Biochemist: The target is an HTH arsR-type domain-containing protein: MDAQQRNQLAALFHALADPTRLQILEHLKIGEHKVKDLTEHLGLAQSTVSAHLACLRDSELVSVRTQGRASMYSLNDSPQLEQVLSKAGELSRPGITAHHWNEQHPHAEAEK

The starting antibody Fv is: VH: QVQLVQSGAEVKKPGASVKVSCKAFGYTFTSHVIHWVRQAPGQGLEWVGWINPKFGLTNYAQKFQGRVTMTRDTSISTAYMELSRLRSDDTAVYYCARLELSRYSLDIWGQGTMVTVSS VL: DIQMTQSPSSVSASVGDRVTIACRASESIGKFLNWYQQRPGKAPQLLIYAASKLESGVPSRFSGSGSGTDFTLTINSLQPEDFATYYCQQSWNFILTFGGGTKLEIK

Predicted structure:
Amino acid sequence: MDAQQRNQLAALFHALADPTRLQILEHLKIGEHKVKDLTEHLGLAQSTVSAHLACLRDSELVSVRTQGRASMYSLNDSPQLEQVLSKAGELSRPGITAHHWNEQHPHAEAEK
Amino acid sequence: QVQLVQSGAEVKKPGASVKVSCKAFGYTFTSHVIHWVRQAPGQGLEWVGWINPKFGLTNYAQKFQGRVTMTRDTSISTAYMELSRLRSDDTAVYYCARLELSRYSLDIWGQGTMVTVSS
Amino acid sequence: DIQMTQSPSSVSASVGDRVTIACRASESIGKFLNWYQQRPGKAPQLLIYAASKLESGVPSRFSGSGSGTDFTLTINSLQPEDFATYYCQQSWNFILTFGGGTKLEIK
Repeated sequence: MDAQQRNQLAALFHALADPTRLQILEHLKIGEHKVKDLTEHLGLAQSTVSAHLACLRDSELVSVRTQGRASMYSLNDSPQLEQVLSKAGELSRPGITAHHWNEQHPHAEAEK
Repeated sequence: QVQLVQSGAEVKKPGASVKVSCKAFGYTFTSHVIHWVRQAPGQGLEWVGWINPKFGLTNYAQKFQGRVTMTRDTSISTAYMELSRLRSDDTAVYYCARLELSRYSLDIWGQGTMVTVSS
Repeated sequence: DIQMTQSPSSVSASVGDRVTIACRASESIGKFLNWYQQRPGKAPQLLIYAASKLESGVPSRFSGSGSGTDFTLTINSLQPEDFATYYCQQSWNFILTFGGGTKLEIK
């Protein structure tokens, strides 16, 4: 694996290394969402959700299209992503703590 | 007319498998996730899992992991749930239901399929 | 998993009565709670979503309230067609969990 490949892989893992972004991906597995629907269901500010979606889009994990005045986000068709997340779940151990993470990014709420 | 129509009742012996079908009418089949929910006689509702028919992605309740397989055939707008290694406590009515994202709720339900497991 | 607890498990009432059914979540689910009605021998039907919003075609005698962990379904002036079983269901995540149900019987 060369330096470019390491940098690309690191960028991908950085995009996935956030509980809120993982939760957004879970929502997009069930279907395309308007940003407004994600903000309402997750209980987060629109700017926070938009920043997370931009991060996921820049890593090519999600796509956006315009429908009227709404931005519609969808999961890219990537069985490889599902396999990566499934295997990562198998690798994770009971008792792995996101101690620092839980203090700053609680479920359904984000600190600004 | 939006509806989900399920296959007919099934009688199985312990150890067998059953495959229930759920055909969608009146909407774009791939636009909504299908949940499967079962109800044993005289009991409440129990979630089995869901399938996103667009991508074939699935999620199963932990209780059914390893015994349930959900598939679909988009050419005939049909979802399937297969449950293997049946036992008597799998006797239930099995429902398919559509998830409507604007309400985050199961807005359309199939009529149910009775599966009876007896020796 | 988020556990949903309904009470009472059954209630006897007369036409014209007011009935209240409670549902409690084991953790906060915000307003993301649905109510379903199931008539004998029939599939469940959506009544209320987002704790308090009536599904299209649902009579105004049905109302829902609550947020966080404690929710109620109220039926004002019961009609004969309201004798059924009622289920709450959390819509916070997509690992669905239902309350145990409340059977509403004619007195």

Structural biologist: All the structures and binding effects here come from computation rather than measurement.

Biochemist: Numbering each chain sequentially, what does heavy-chain L57W do?

Structural biologist: Predicted affinity increases greatly. The starting antibody has no reliably modelled pose, whereas W57, in CDR-H2, settles against target K29 and L75. Its broad ring probably offers a good surface for their hydrocarbon portions. W57 enters the parent sequence, the best design so far, on which each replacement is made and judged.

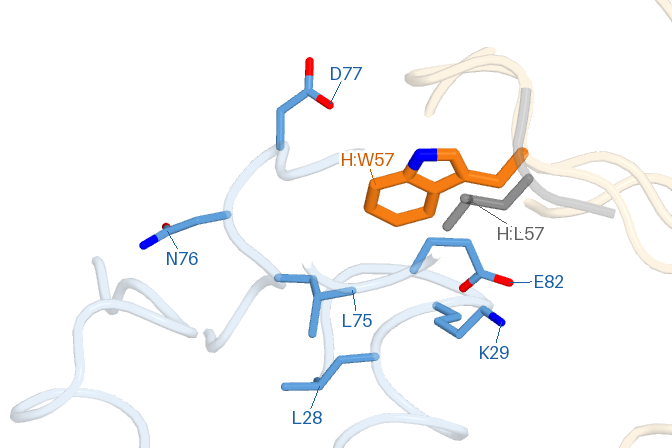
Heavy-chain L57W, with the old side chain gray, the new one orange, and target L28, K29, L75, N76, D77 and E82 blue. These views use one predicted model apiece and draw its polar contacts as dashes; the discussion ignores those that don't recur across predictions.

Biochemist: What about light-chain W92L, in CDR-L3?

Structural biologist: Predicted affinity is essentially unchanged. Tryptophan only grazes target H41, while leucine makes a backbone hydrogen bond to it, with no evident benefit. The parent sequence keeps W92.

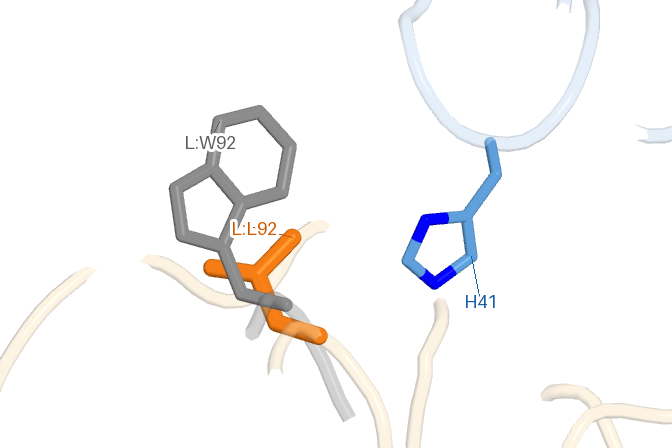
Light-chain W92L beside target H41.

Biochemist: And light-chain F94T, in the same loop?

Structural biologist: It comes out far ahead in the prediction and is carried forward. Both side chains lie against target H27 and I30, but contacts shift elsewhere. Heavy-chain L99 and Y104 now reach target I30, and Y104 gains a hydrogen bond to target H27, although light-chain S91 loses its backbone hydrogen bond to target H41. The smaller threonine may leave room for CDR-H3 to close in.

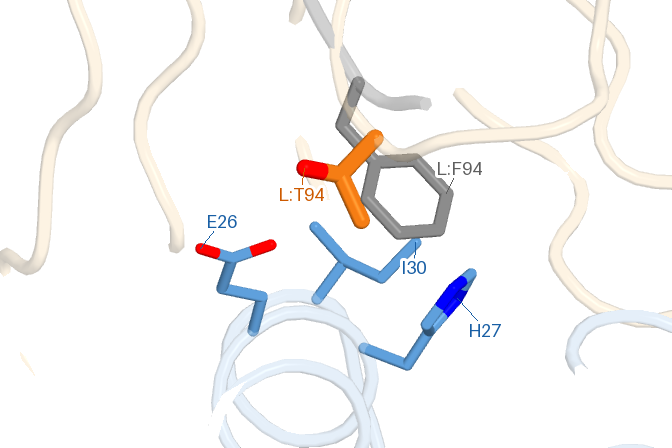
Light-chain F94T with target E26, H27 and I30.

Biochemist: How does heavy-chain Y104W fare?

Structural biologist: Predicted binding is much weaker, so tyrosine stays. From CDR-H3, it hydrogen-bonds to target H27 and H33 and nestles among those histidines, I30 and H41. Tryptophan still touches I30, H33 and H41, but loses the hydrogen bonds and all contact with H27. A bulkier ring without the hydroxyl seems a poor match for this site.

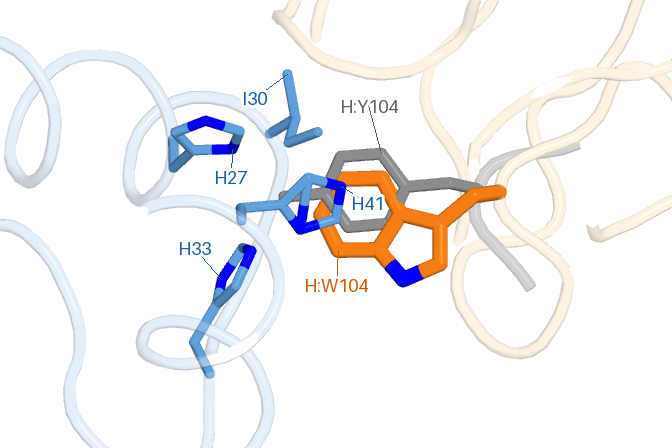
Heavy-chain Y104W among target H27, I30, H33 and H41.

Biochemist: What happens with heavy-chain W57L, restoring the starting residue?

Structural biologist: Predicted affinity decreases. In this parent sequence, tryptophan covers target K29, L75 and D77, while leucine meets K29 and E82. A backbone hydrogen bond to target H41 also passes from light-chain W92 to S91. Leucine is probably too small to span the same patch, and W57 is retained.

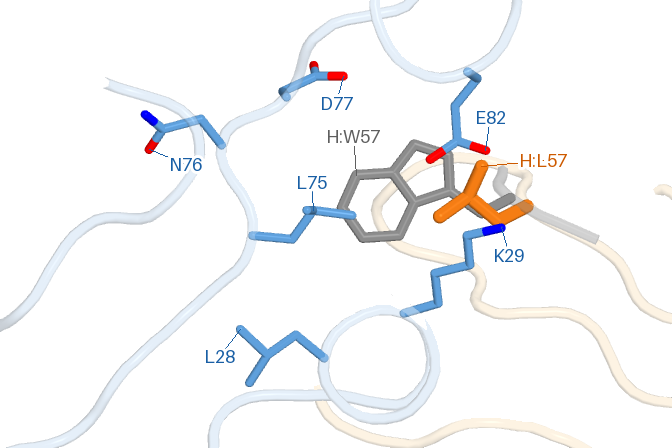
Heavy-chain W57L with target L28, K29, L75, N76, D77 and E82.

Biochemist: And a lysine there, heavy-chain W57K?

Structural biologist: That falls far behind in the prediction and is dropped. The antibody can no longer be placed with confidence, so there are no new contacts to compare. My inference is that a flexible, positive side chain cannot replace the ring's packing, particularly beside the positive target K29.

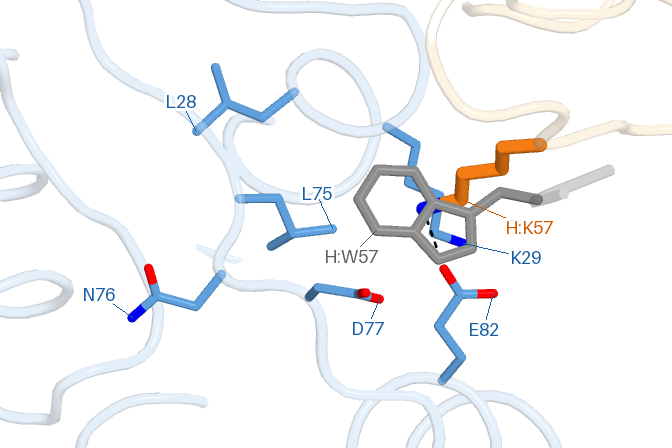
Heavy-chain W57K with target L28, K29, L75, N76, D77 and E82.

Biochemist: What does heavy-chain L101G do in CDR-H3?

Structural biologist: It is expected to hurt, so L101 remains. Leucine rests on target I30, G31 and H33, whereas glycine makes no lasting contact. Heavy-chain W57 picks up target E82, apparently too little to offset the missing hydrophobic side chain. Glycine may also loosen the loop.

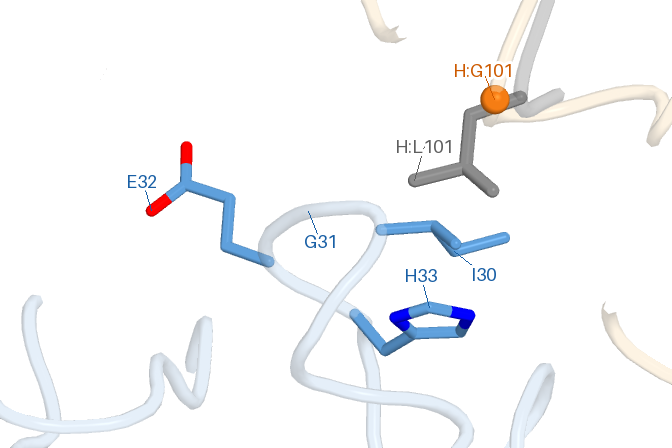
Heavy-chain L101G near target I30, G31, E32 and H33.

Biochemist: How does the trial of light-chain T94L turn out?

Structural biologist: Predicted affinity is much lower. Leucine keeps threonine's contacts with target H27 and I30 and adds E26. However, heavy-chain Y104 loses its hydrogen bond to target H27 and its packing against H33, and light-chain W92 no longer packs against target H41. Extra bulk here seems to disturb the neighbours, so T94 stays.

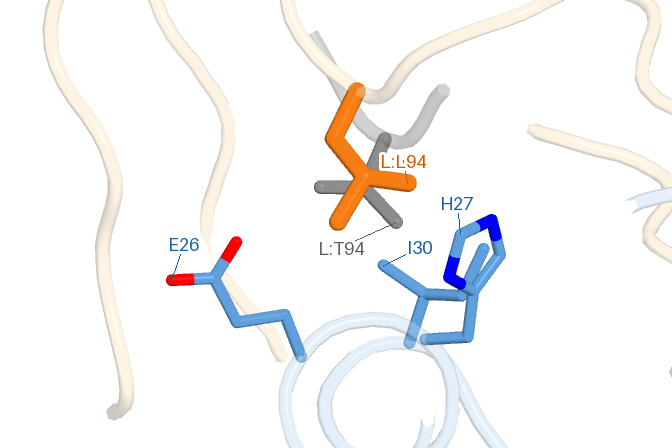
Light-chain T94L with target E26, H27 and I30.

Biochemist: What about heavy-chain L99Y, in CDR-H3?

Structural biologist: Predicted affinity decreases sharply, and leucine is kept. Either residue touches target I30, but with Y99, heavy-chain Y104 loses its hydrogen bond to target H27 and its packing against H27 and I30. The added ring plausibly pushes Y104 out of position.

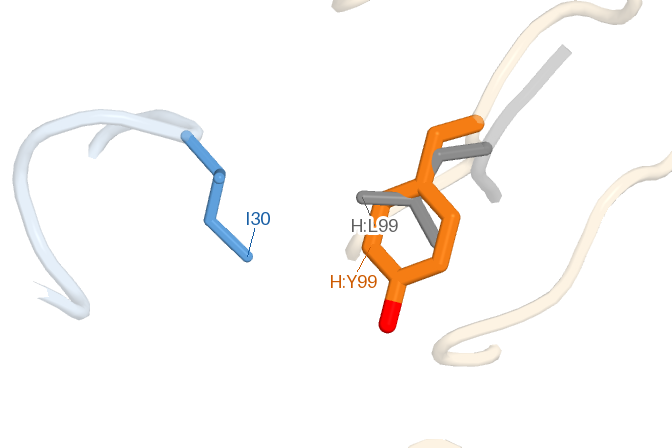
Heavy-chain L99Y beside target I30.

Biochemist: And heavy-chain Y104S?

Structural biologist: Predicted binding is weaker, so the parent sequence stands. Serine merely brushes target H41, giving up tyrosine's hydrogen bonds to H27 and H33 and its broad packing. Serine has a hydroxyl too, but presumably lacks the reach to use it here.

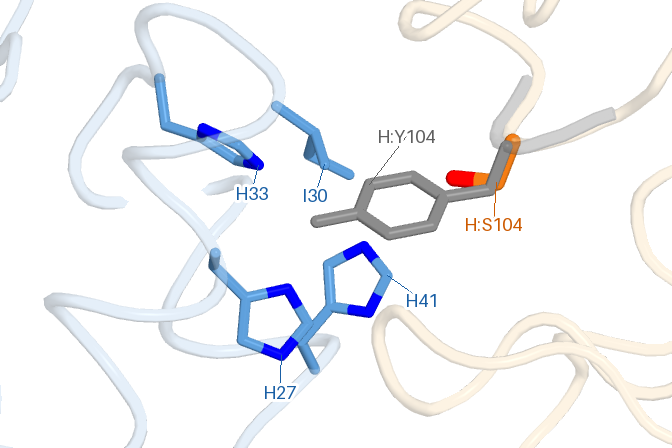
Heavy-chain Y104S with target H27, I30, H33 and H41.

Biochemist: What does light-chain W92L do on the current parent sequence?

Structural biologist: This time predicted affinity is higher, and L92 is adopted. Both residues sit against target H41 and make a backbone hydrogen bond to it. Leucine gives up target L42, while heavy-chain W57 gains target E82. Those contacts don't clearly explain the improvement. Only light-chain F94T separates this trial from the earlier neutral one, so the benefit appears to depend on it.

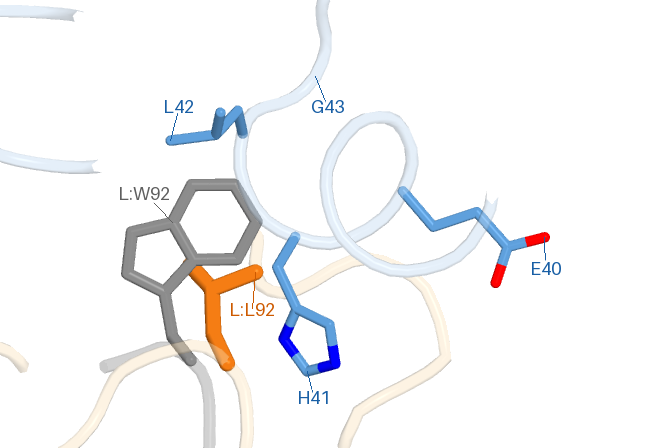
Light-chain W92L near target E40, H41, L42 and G43.

Biochemist: How about light-chain G30F, in CDR-L1?

Structural biologist: It comes out about level in the prediction. Glycine has no persistent contact, whereas phenylalanine reaches target G43, and light-chain K31 forms a salt bridge with target E40. Meanwhile, heavy-chain W57 loses target E82. The new contacts bring no clear net gain, and G30 remains.

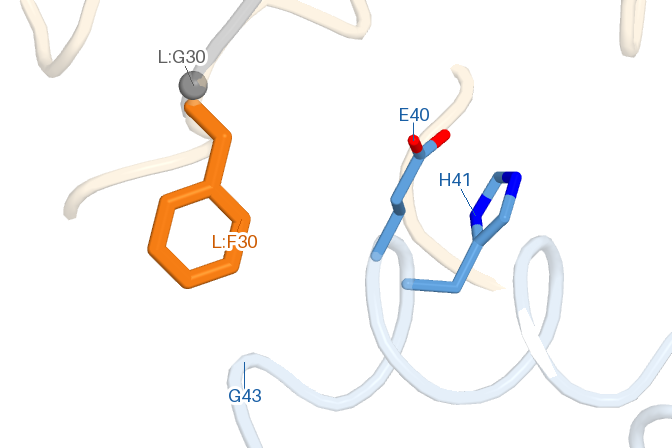
Light-chain G30F with target E40, H41 and G43.

Biochemist: What happens to light-chain T94L with light-chain L92 in place?

Structural biologist: Again, predicted binding is much weaker, and threonine is retained. Leucine holds on to target I30 but trades H27 for E26, and heavy-chain Y104 also stops packing against target H27. As before, a larger, nonpolar residue seems to upset the fit around that histidine.

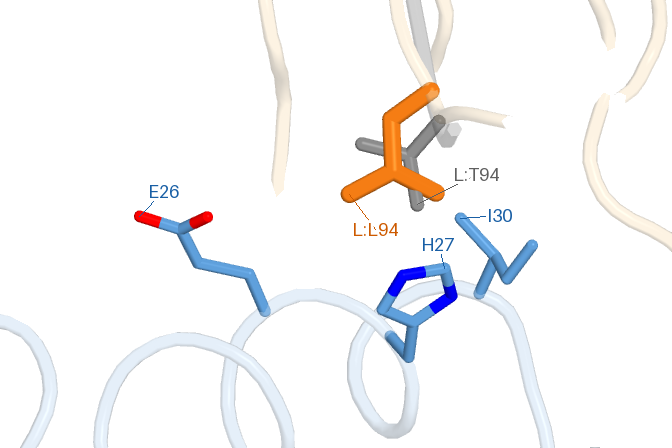
Light-chain T94L beside target E26, H27 and I30.

Biochemist: And light-chain S91G, in CDR-L3?

Structural biologist: Predicted affinity hardly moves, so S91 stays. Serine and glycine both just skim target H41, while heavy-chain W57 exchanges target E82 for N76 and D77. The serine side chain appears to contribute little.

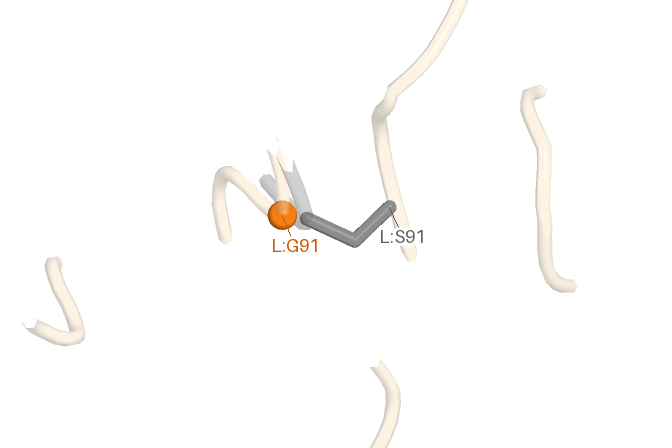
Light-chain S91G, with no target residue near enough to be drawn.

Biochemist: What does heavy-chain Y104Q give?

Structural biologist: It comes out behind in the prediction and is set aside. Glutamine touches and hydrogen-bonds to target H41, but loses tyrosine's contacts with H27, I30 and H33. Heavy-chain W57 also loses target E82. A flexible polar group apparently cannot stand in for a ring that both packs and positions a hydroxyl.

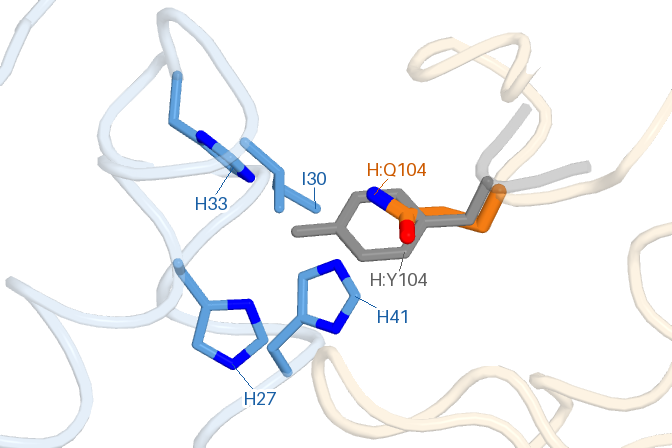
Heavy-chain Y104Q with target H27, I30, H33 and H41.

Biochemist: Which design is best overall?

Structural biologist: The one with heavy-chain L57W and light-chain W92L+F94T. Its predicted affinity is far higher than the starting antibody's, and its interface is modelled with confidence: VH: QVQLVQSGAEVKKPGASVKVSCKAFGYTFTSHVIHWVRQAPGQGLEWVGWINPKFGWTNYAQKFQGRVTMTRDTSISTAYMELSRLRSDDTAVYYCARLELSRYSLDIWGQGTMVTVSS VL: DIQMTQSPSSVSASVGDRVTIACRASESIGKFLNWYQQRPGKAPQLLIYAASKLESGVPSRFSGSGSGTDFTLTINSLQPEDFATYYCQQSLNTILTFGGGTKLEIK

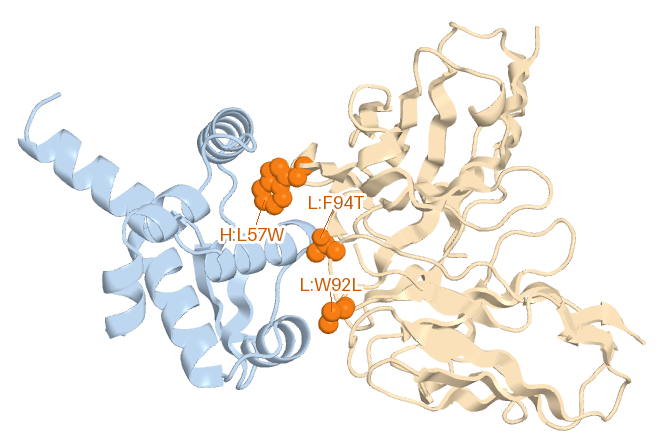
The whole final complex, target pale blue and antibody pale orange, with side chains that differ from the start as orange spheres.

Biochemist: So what does this target want from a binder?

Structural biologist: The predictions favor hydrophobic packing around target K29 and I30, together with hydrogen bonds to the nearby histidines. On the heavy chain, that means tryptophan at 57 against target K29 and L75, leucines at 99 and 101 against I30, and tyrosine at 104 bridging H27 and H33. Heavy-chain V33, W50, N52 and F55 and light-chain F32 also make contact, but their preferences are untested.

On the light chain, they favor the small, polar threonine at 94 and, with it present, leucine over tryptophan at 92, beside target H41. They argue against leucine or phenylalanine at light-chain 94 and tyrosine at heavy-chain 99, which all touch the target yet appear to displace heavy-chain Y104. They also disfavor leucine and especially lysine at heavy-chain 57, glycine at heavy-chain 101, and serine, glutamine or, above all, tryptophan at heavy-chain 104.